Mutating a nanobody against a bacterial DUF2442 domain-containing protein

Our target is a bacterial DUF2442 domain-containing protein: MKIAQVTPRKDYSLLVVSEDGRSGAFDVRPYLTSPAFRALEDWNEFSRVRNGGYFIEWRCGADLCADTVEARWT

Our starting nanobody, numbered sequentially along its chain, is: EVQLVESGGGVVQPGGSLRLSCAASGFTSSTGSSYWYRQAAGIERELIASISGGGNTYYADSVKGRFTISRDNSENTMYLQMNSLRAEDTGLYYCVKLVWDDDDEDPDPRVWGQGTLVTVSS

The two are predicted to dock like this:
Amino acid sequence: MKIAQVTPRKDYSLLVVSEDGRSGAFDVRPYLTSPAFRALEDWNEFSRVRNGGYFIEWRCGADLCADTVEARWT
Amino acid sequence: EVQLVESGGGVVQPGGSLRLSCAASGFTSSTGSSYWYRQAAGIERELIASISGGGNTYYADSVKGRFTISRDNSENTMYLQMNSLRAEDTGLYYCVKLVWDDDDEDPDPRVWGQGTLVTVSS
């Protein structure tokens, strides 16, 4: 899946739009307990997210494969 | 002032290999992901390969198994190894680097190189 847009939300989900026009919400909260994602509990870090095309990346160094988003988004 | 300079493009026969380099200079802030894009004539730029700040690699389906992105952390240089080249791989190849700044008011803080030409023809 190639991502066209990523928008962070205050409930710690991401609104994701794919290049083929599909969209959904991806809940990041289950990942916040892992060491790589722990910094995202801070909204200032969670909101500093960028679209990597085939992945999503945060300034703190966490990243998510777009295929993971596709498998679990709603 | 930040700059990216690509090199290694050229003319190669189908089935051949090329290795592209992207030298970065002038970067003073923390670096994020790096990308290779390509553009064939009359077509929009296509993202083909990326390496995240953490070192994970991601590829477009069109190049999976044939291209490998890598990074030399000590030399601020990124590479694209291109094997099993096909005519459809012909195009101008750009490296791109994401730059994080402290006051992140820029919605897309990316720096683009000028491109290196790859021609695959018999």
């Amino acid at each position: 899946m190639k991502i066209a847009q990523v928008t962070p939300r205050k409930d710690y989900s991401l609104l994701v739009v794919s290049e083929d026009g599909r969209s959904g919400a991806f809940d990041v909260r289950p990942y916040l307990t892992s060491p790589a994602f722990r910094a995202l509990e801070d909204w200032n870090e969670f909101s500093r997210v960028r679209n990597g095309g085939y992945f999503i990346e945060w300034r703190c160094g966490a990243d998510l494969c777009a295929d993971t988003v596709e498998a679990r988004w709603t | 002032e930040v700059q990216l300079v690509e090199s290694g493009g050229g003319v190669v026969q189908p089935g051949g290999s090329l290795r592209l380099s992207c030298a970065a200079s002038g970067f003073t802030s923390s670096t994020g992901s790096s990308y290779w894009y390509r553009q064939a004539a009359g077509i929009e730029r296509e993202l083909i390969a990326s390496i995240s700040g953490g070192g994970n690699t991601y590829y477009a389906d069109s190049v999976k198994g044939r291209f490998t992105i890598s990074r030399d952390n000590s030399e601020n240089t990124m590479y694209l190894q291109m094997n099993s080249l096909r005519a459809e791989d012909t195009g101008l190849y750009y490296c791109v680097k994401l730059v994080w700044d402290d006051d992140d008011e820029d919605p897309d803080p990316r720096v683009w190189g000028q491109g290196t030409l790859v021609t695959v023809s018999s």

Every structure and every change in binding here is a computer prediction, not a measurement.

In round one, the binder is changed by S33N, W100E and P107Y. What follows for predicted binding is severe impairment. No reliable pose emerges. The binder's Trp100 had rested against the target's Arg48, Arg50, Glu57, Trp58 and Arg59, so losing that ring is a plausible cause, though the mutations cannot be separated.

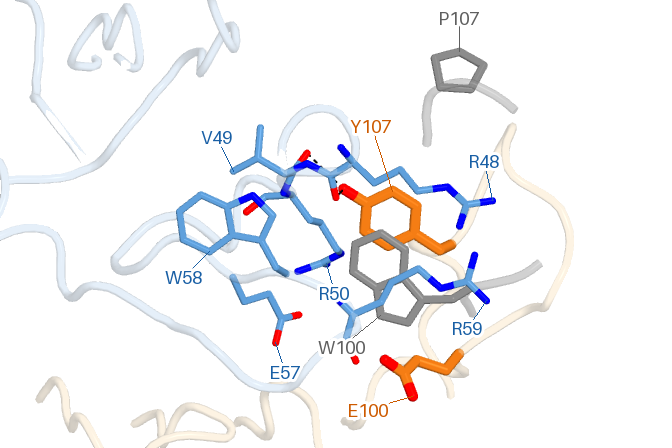
W100E and P107Y near the target's Arg50, Glu57 and Trp58, with old side chains gray, new ones orange and target residues blue. In every panel, a dashed line is a polar contact in that particular model; the discussion ignores those that don't recur across predictions.

With S52Y, D104E and P109Q in place, predicted binding falls sharply against the incumbent, still our starting design. The binder's Ser52 had touched the target's Phe55 and hydrogen-bonded to its Asp63. Tyrosine may not fit there, but the new placement is too uncertain to tell.

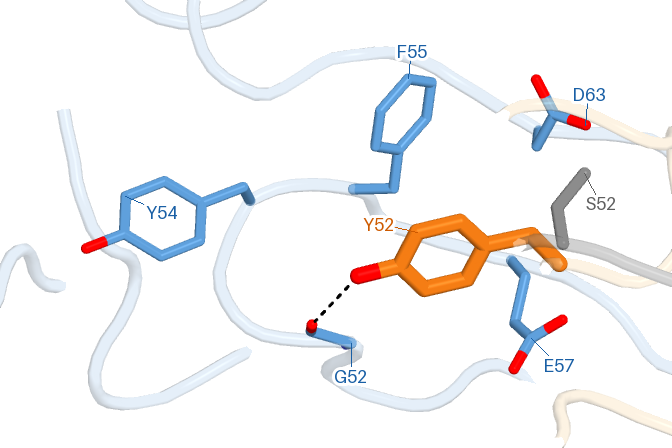
S52Y near the target's Phe55 and Asp63.

With L98R alone, the binder is expected to hold the target less avidly. Like the leucine, this CDR3 arginine lies against the target's Arg50, now bringing like charges together. It gains a salt bridge to target Glu57 and a hydrogen bond to the Asn51 backbone. Meanwhile, binder Tyr58 loses target Phe55 and Asp63, so the new bonds may come at a price elsewhere.

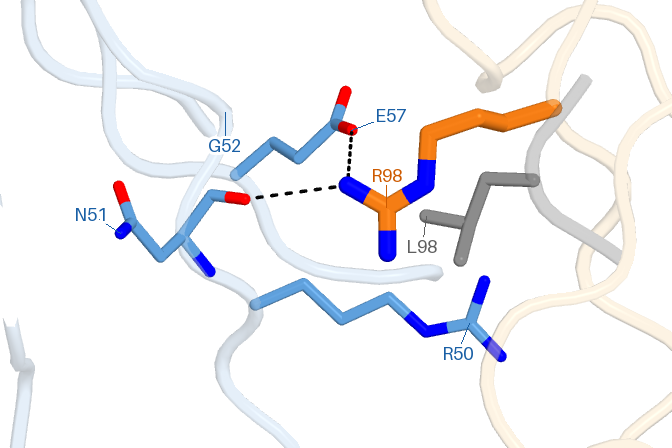
L98R near the target's Arg50, Asn51 and Glu57.

Round four computes G53S, W100F and R110Y against the incumbent, and the outcome is strongly negative for binding. The old residues all made hydrogen bonds: binder Gly53 and Trp100 to target Glu57, and binder Arg110 to the target's Asn51 backbone. Without a trustworthy pose, we cannot tell which survive.

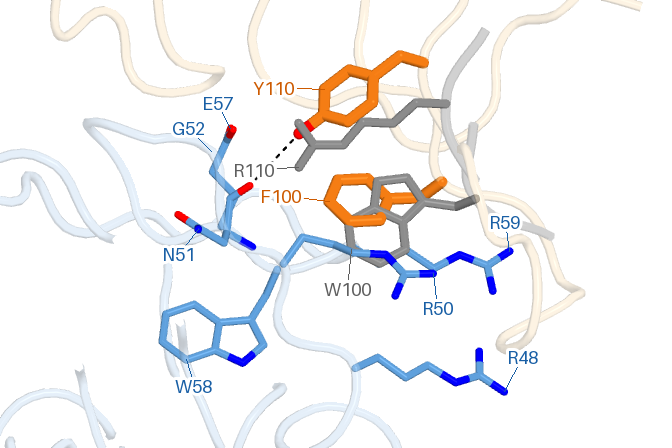
W100F and R110Y near the target's Asn51, Glu57 and Trp58.

The variant with S33K, S52K and W100Y behaves in prediction as a badly compromised binder. The serines had hydrogen-bonded to the target's Glu57 and Asp63. Lysines complement those acids in charge, but may be too long, and no convincing complex forms.

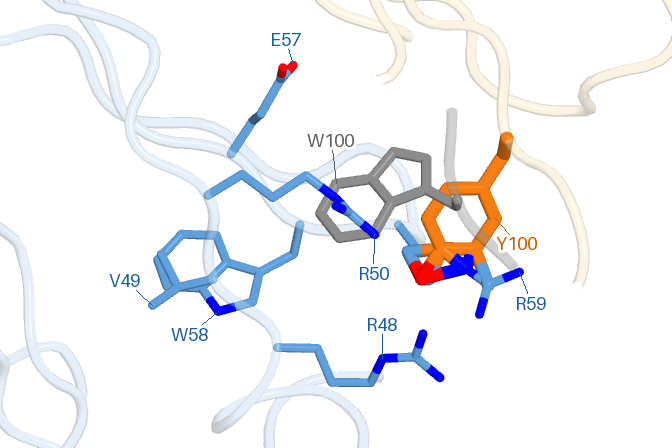
W100Y near the target's Arg50, Glu57 and Trp58.

Next, the binder is changed by S33M, Y35M and R110N. What follows is predicted impairment. Binder Met33 spreads across the target's Arg50, Gly52, Phe55 and Glu57 but gives up hydrogen bonding to Glu57, while positions 35 and 110 lose steady contact. The extra packing apparently does not compensate.

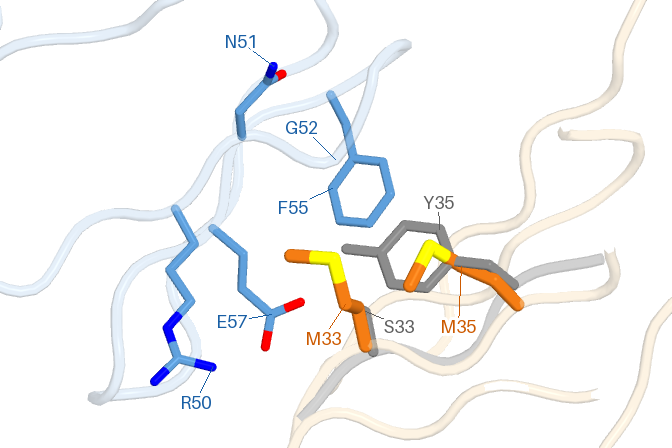
S33M and Y35M near the target's Gly52, Phe55 and Glu57.

With S52D, D102E and P107L in place, computed binding falls steeply. The pose is unresolved, but in the old arrangement binder Asp52 would face target Asp63, probably turning a hydrogen bond into repulsion.

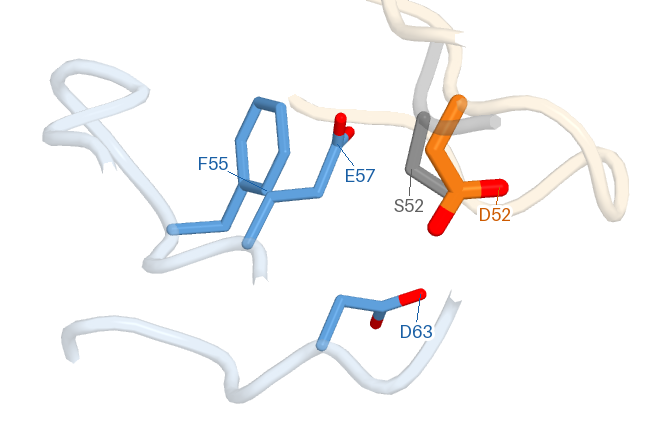
S52D, laid onto the earlier pose, near the target's Phe55 and Asp63.

With S33G, Y58H and L98R, the binder is predicted to bind far more avidly, and it becomes the incumbent. The pose shifts. Binder Gly33 keeps its backbone bond to target Glu57, and binder Arg98 both packs against that glutamate and forms a salt bridge with it. Binder His58 touches target Tyr54 instead of Phe55, Asp63 and Cys65. In CDR1, Thr31 and Tyr35 gain hydrogen bonds to the target backbone at Arg59 and Gly52. Remember that L98R alone hurt: perhaps its companions let the binder settle where arginine fits.

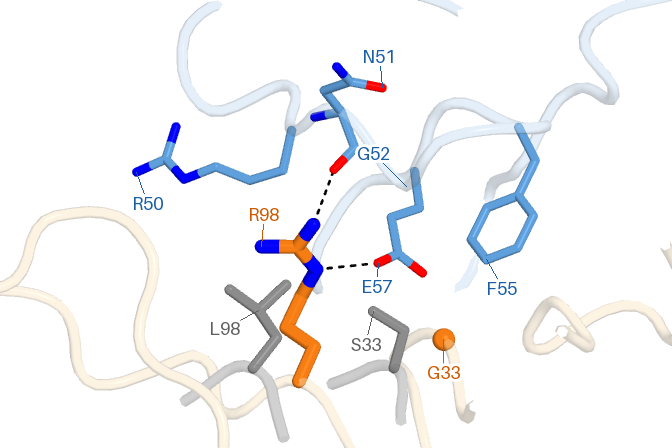
L98R and S33G near the target's Arg50, Phe55 and Glu57.

Round nine computes G53S against this new incumbent. The outcome is positive for binding, and we keep it. This CDR2 glycine only grazed target Asp63, whereas serine rests against target Gly61, probably filling a small gap.

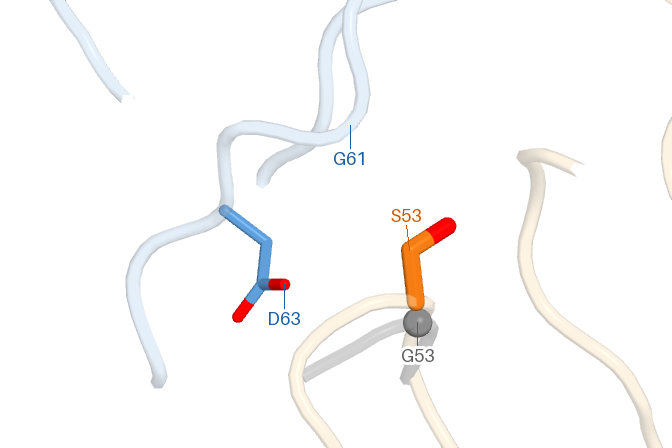
G53S near the target's Gly61 and Asp63.

The variant with S53G, N56S and R98G is modelled as a severely compromised binder. Position 53 lets go of target Gly61, position 56 loses its hydrogen bond to target Asp63, and position 98 loses its bonds to target Glu57 and Asn51. The shorter side chains seem to surrender more than new CDR3 contacts restore.

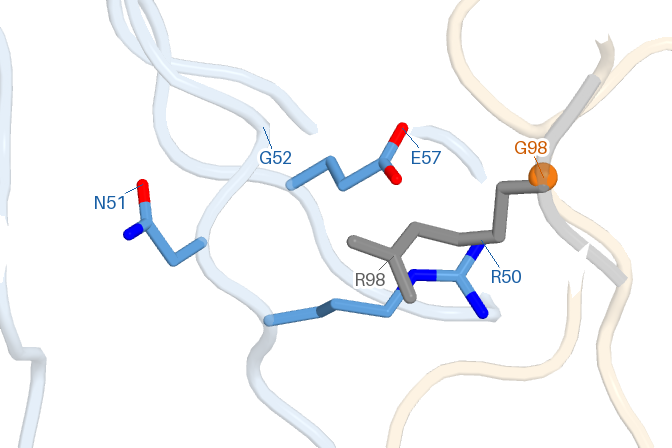
R98G near the target's Arg50, Asn51 and Glu57.

Now the binder is changed by G33S, N56S and H58Y. What follows for predicted binding is heavy impairment. Binder Ser33 regains target Phe55 and binder Ser56 bonds to target Asp63, but the pose shifts, pulling binder Thr31 off the target's Arg59 and Gly61. Where the binder sits may matter more than added hydrogen bonds.

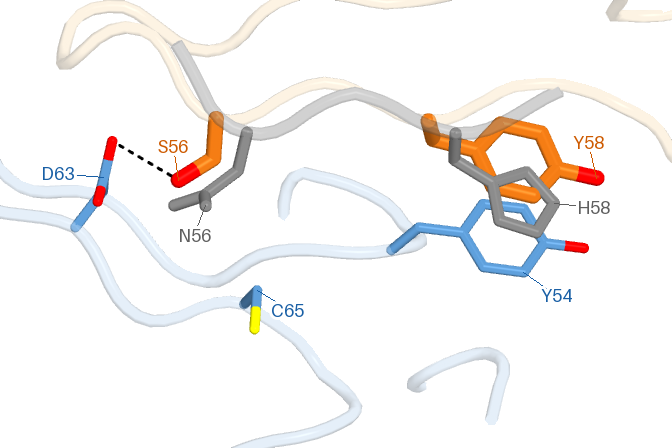
N56S and H58Y near the target's Tyr54, Asp63 and Cys65.

With G33V, R98L and W100F in place, predicted binding falls a long way. Binder Phe100 keeps tryptophan's neighbours, but Val33 loses the backbone bond to target Glu57, and binder Leu98 cannot form the salt bridge. Surrounding that acid with hydrocarbon is a likely cost.

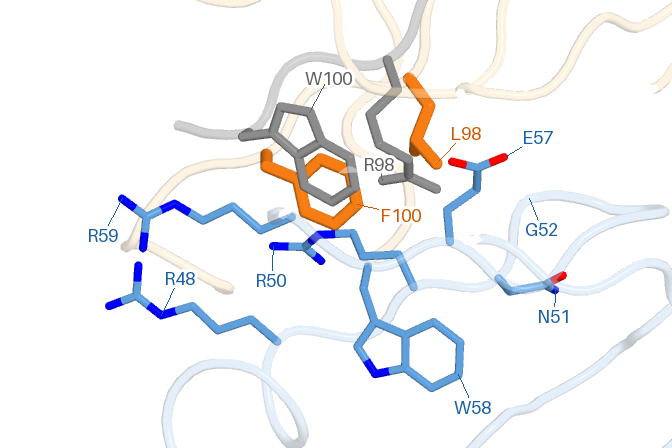
W100F and R98L near the target's Arg50, Glu57 and Trp58.

With Y35G, S53R and P107D, the binder is expected to bind much less avidly. Removing binder Tyr35 abandons its contacts with target Gly52 and Phe55. Binder Arg53 reaches the target's Arg59 backbone, but the pose moves and binder Thr31 detaches. The missing ring and the longer side chain could each contribute.

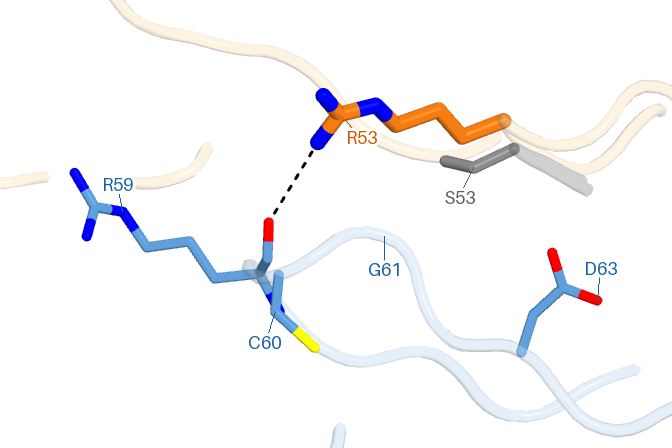
S53R near the target's Arg59 and Gly61.

Round fourteen computes G54S against the incumbent. The outcome is flat for binding, so the incumbent stays. The serine keeps glycine's backbone bond to target Asp63 and adds a side-chain bond, which may merely replace bonding to water.

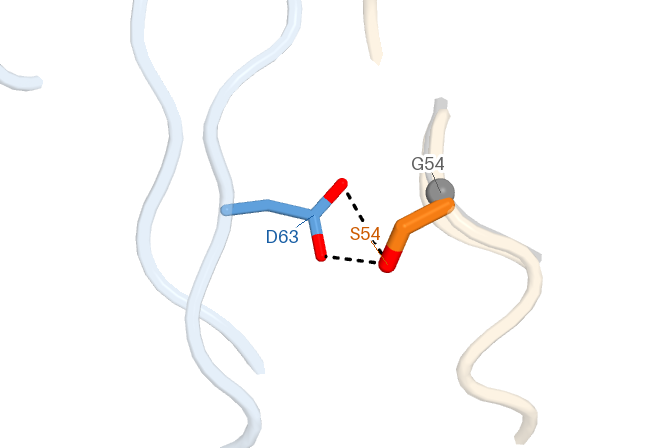
G54S beside the target's Asp63.

The variant with S34M, G54S and D108N behaves in prediction as an improved binder, and becomes the incumbent. Binder Ser54 again bonds to target Asp63, binder Met34 has no steady contact, and binder Asn108 only brushes target Arg50 and Asn51. Binder Arg98 even loosens from target Asn51 and Glu57. Since G54S alone was neutral, the gain presumably involves at least one companion, but the contacts do not explain it.

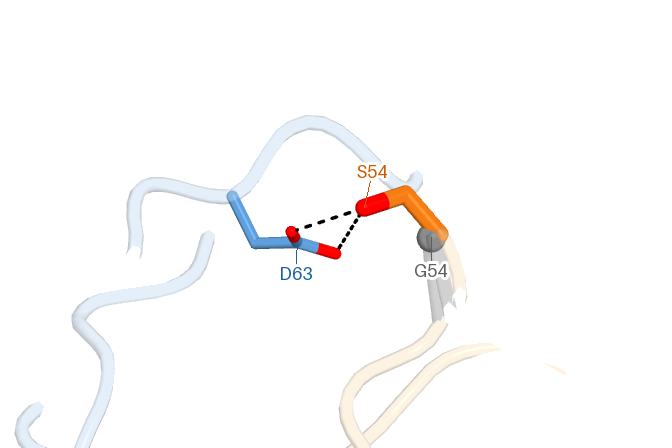
G54S, in the triple variant, beside the target's Asp63.

The binder is then changed by G33A, N56E and R98H. What follows is a large predicted impairment. Binder Ala33 keeps the backbone bond to target Glu57, and binder His98 bonds to that acid too. At position 56, however, a hydrogen bond to target Asp63 gives way to a nearby like charge, a likely penalty.

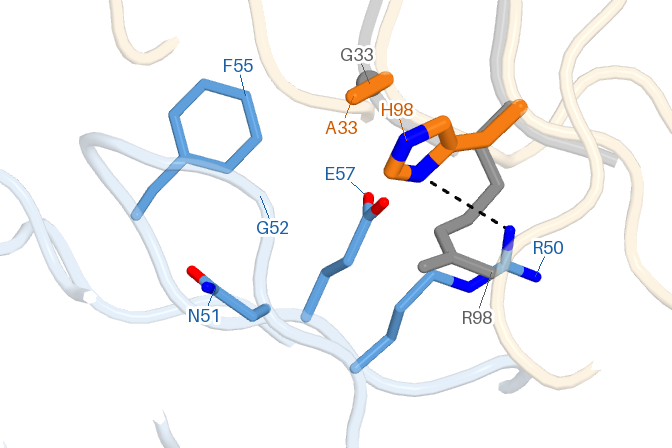
R98H and G33A near the target's Arg50, Phe55 and Glu57.

With G32Y, I51Y and S52K in place, computed binding falls drastically. No dependable pose remains. Tyrosines replace residues that only skimmed the target, and lysine replaces the serine bonded to target Asp63, so crowding is a reasonable guess.

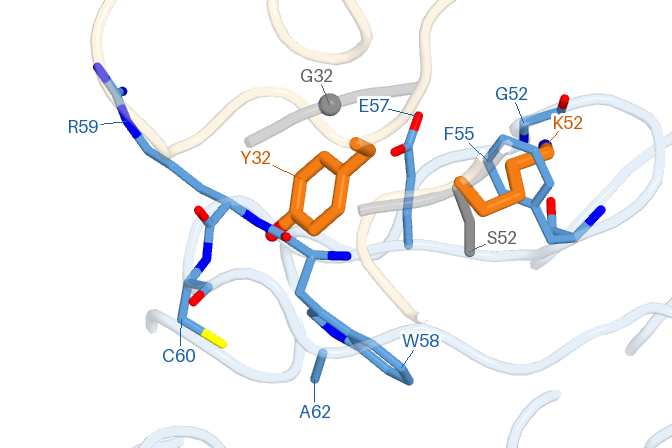
S52K and G32Y, laid onto the earlier pose, near the target's Phe55, Glu57 and Arg59.

With N56I, the binder is predicted to bind much as before, and the incumbent stays. Isoleucine gives up the hydrogen bond to target Asp63 but lies against the target's Phe55, Asp63, Leu64 and Cys65, apparently an even trade.

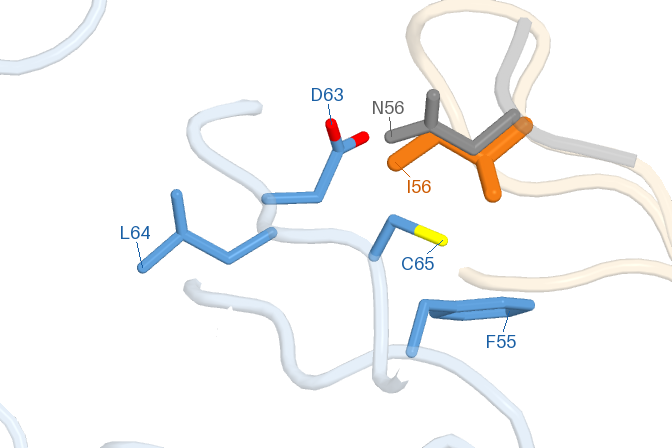
N56I near the target's Phe55, Asp63, Leu64 and Cys65.

Our best design, predicted to bind far better than the start, comes from round fifteen and carries S33G, S34M, G53S, G54S, Y58H, L98R and D108N: EVQLVESGGGVVQPGGSLRLSCAASGFTSSTGGMYWYRQAAGIERELIASISSSGNTHYADSVKGRFTISRDNSENTMYLQMNSLRAEDTGLYYCVKRVWDDDDEDPNPRVWGQGTLVTVSS

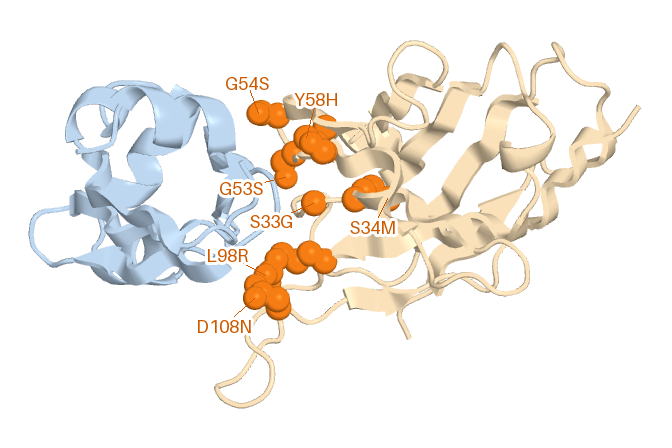
The final complex, with the target pale blue, the binder pale orange and mutated side chains as orange spheres.

So what does this target want? The predictions favor small residues along its strands at Phe55, Glu57, Gly61 and Asp63: in the binder, glycine at 33 bonding through its backbone, and serines at 52 and 53. Position 54 accepts glycine or serine, and 56 asparagine or isoleucine. They favor keeping the binder's aromatic Tyr35 against target Gly52 and Phe55, its Trp100 across target Arg50 and Glu57 through Arg59, and its Thr31 within reach of the target's Arg59 backbone. Binder Arg98 is favored together with Gly33 and His58, but not alone.

The predictions disfavor bulk at binder positions 33 and 52, acids facing target Asp63, and stripping target Glu57 of polar partners, though these warnings are all inferred from mutations made in combination.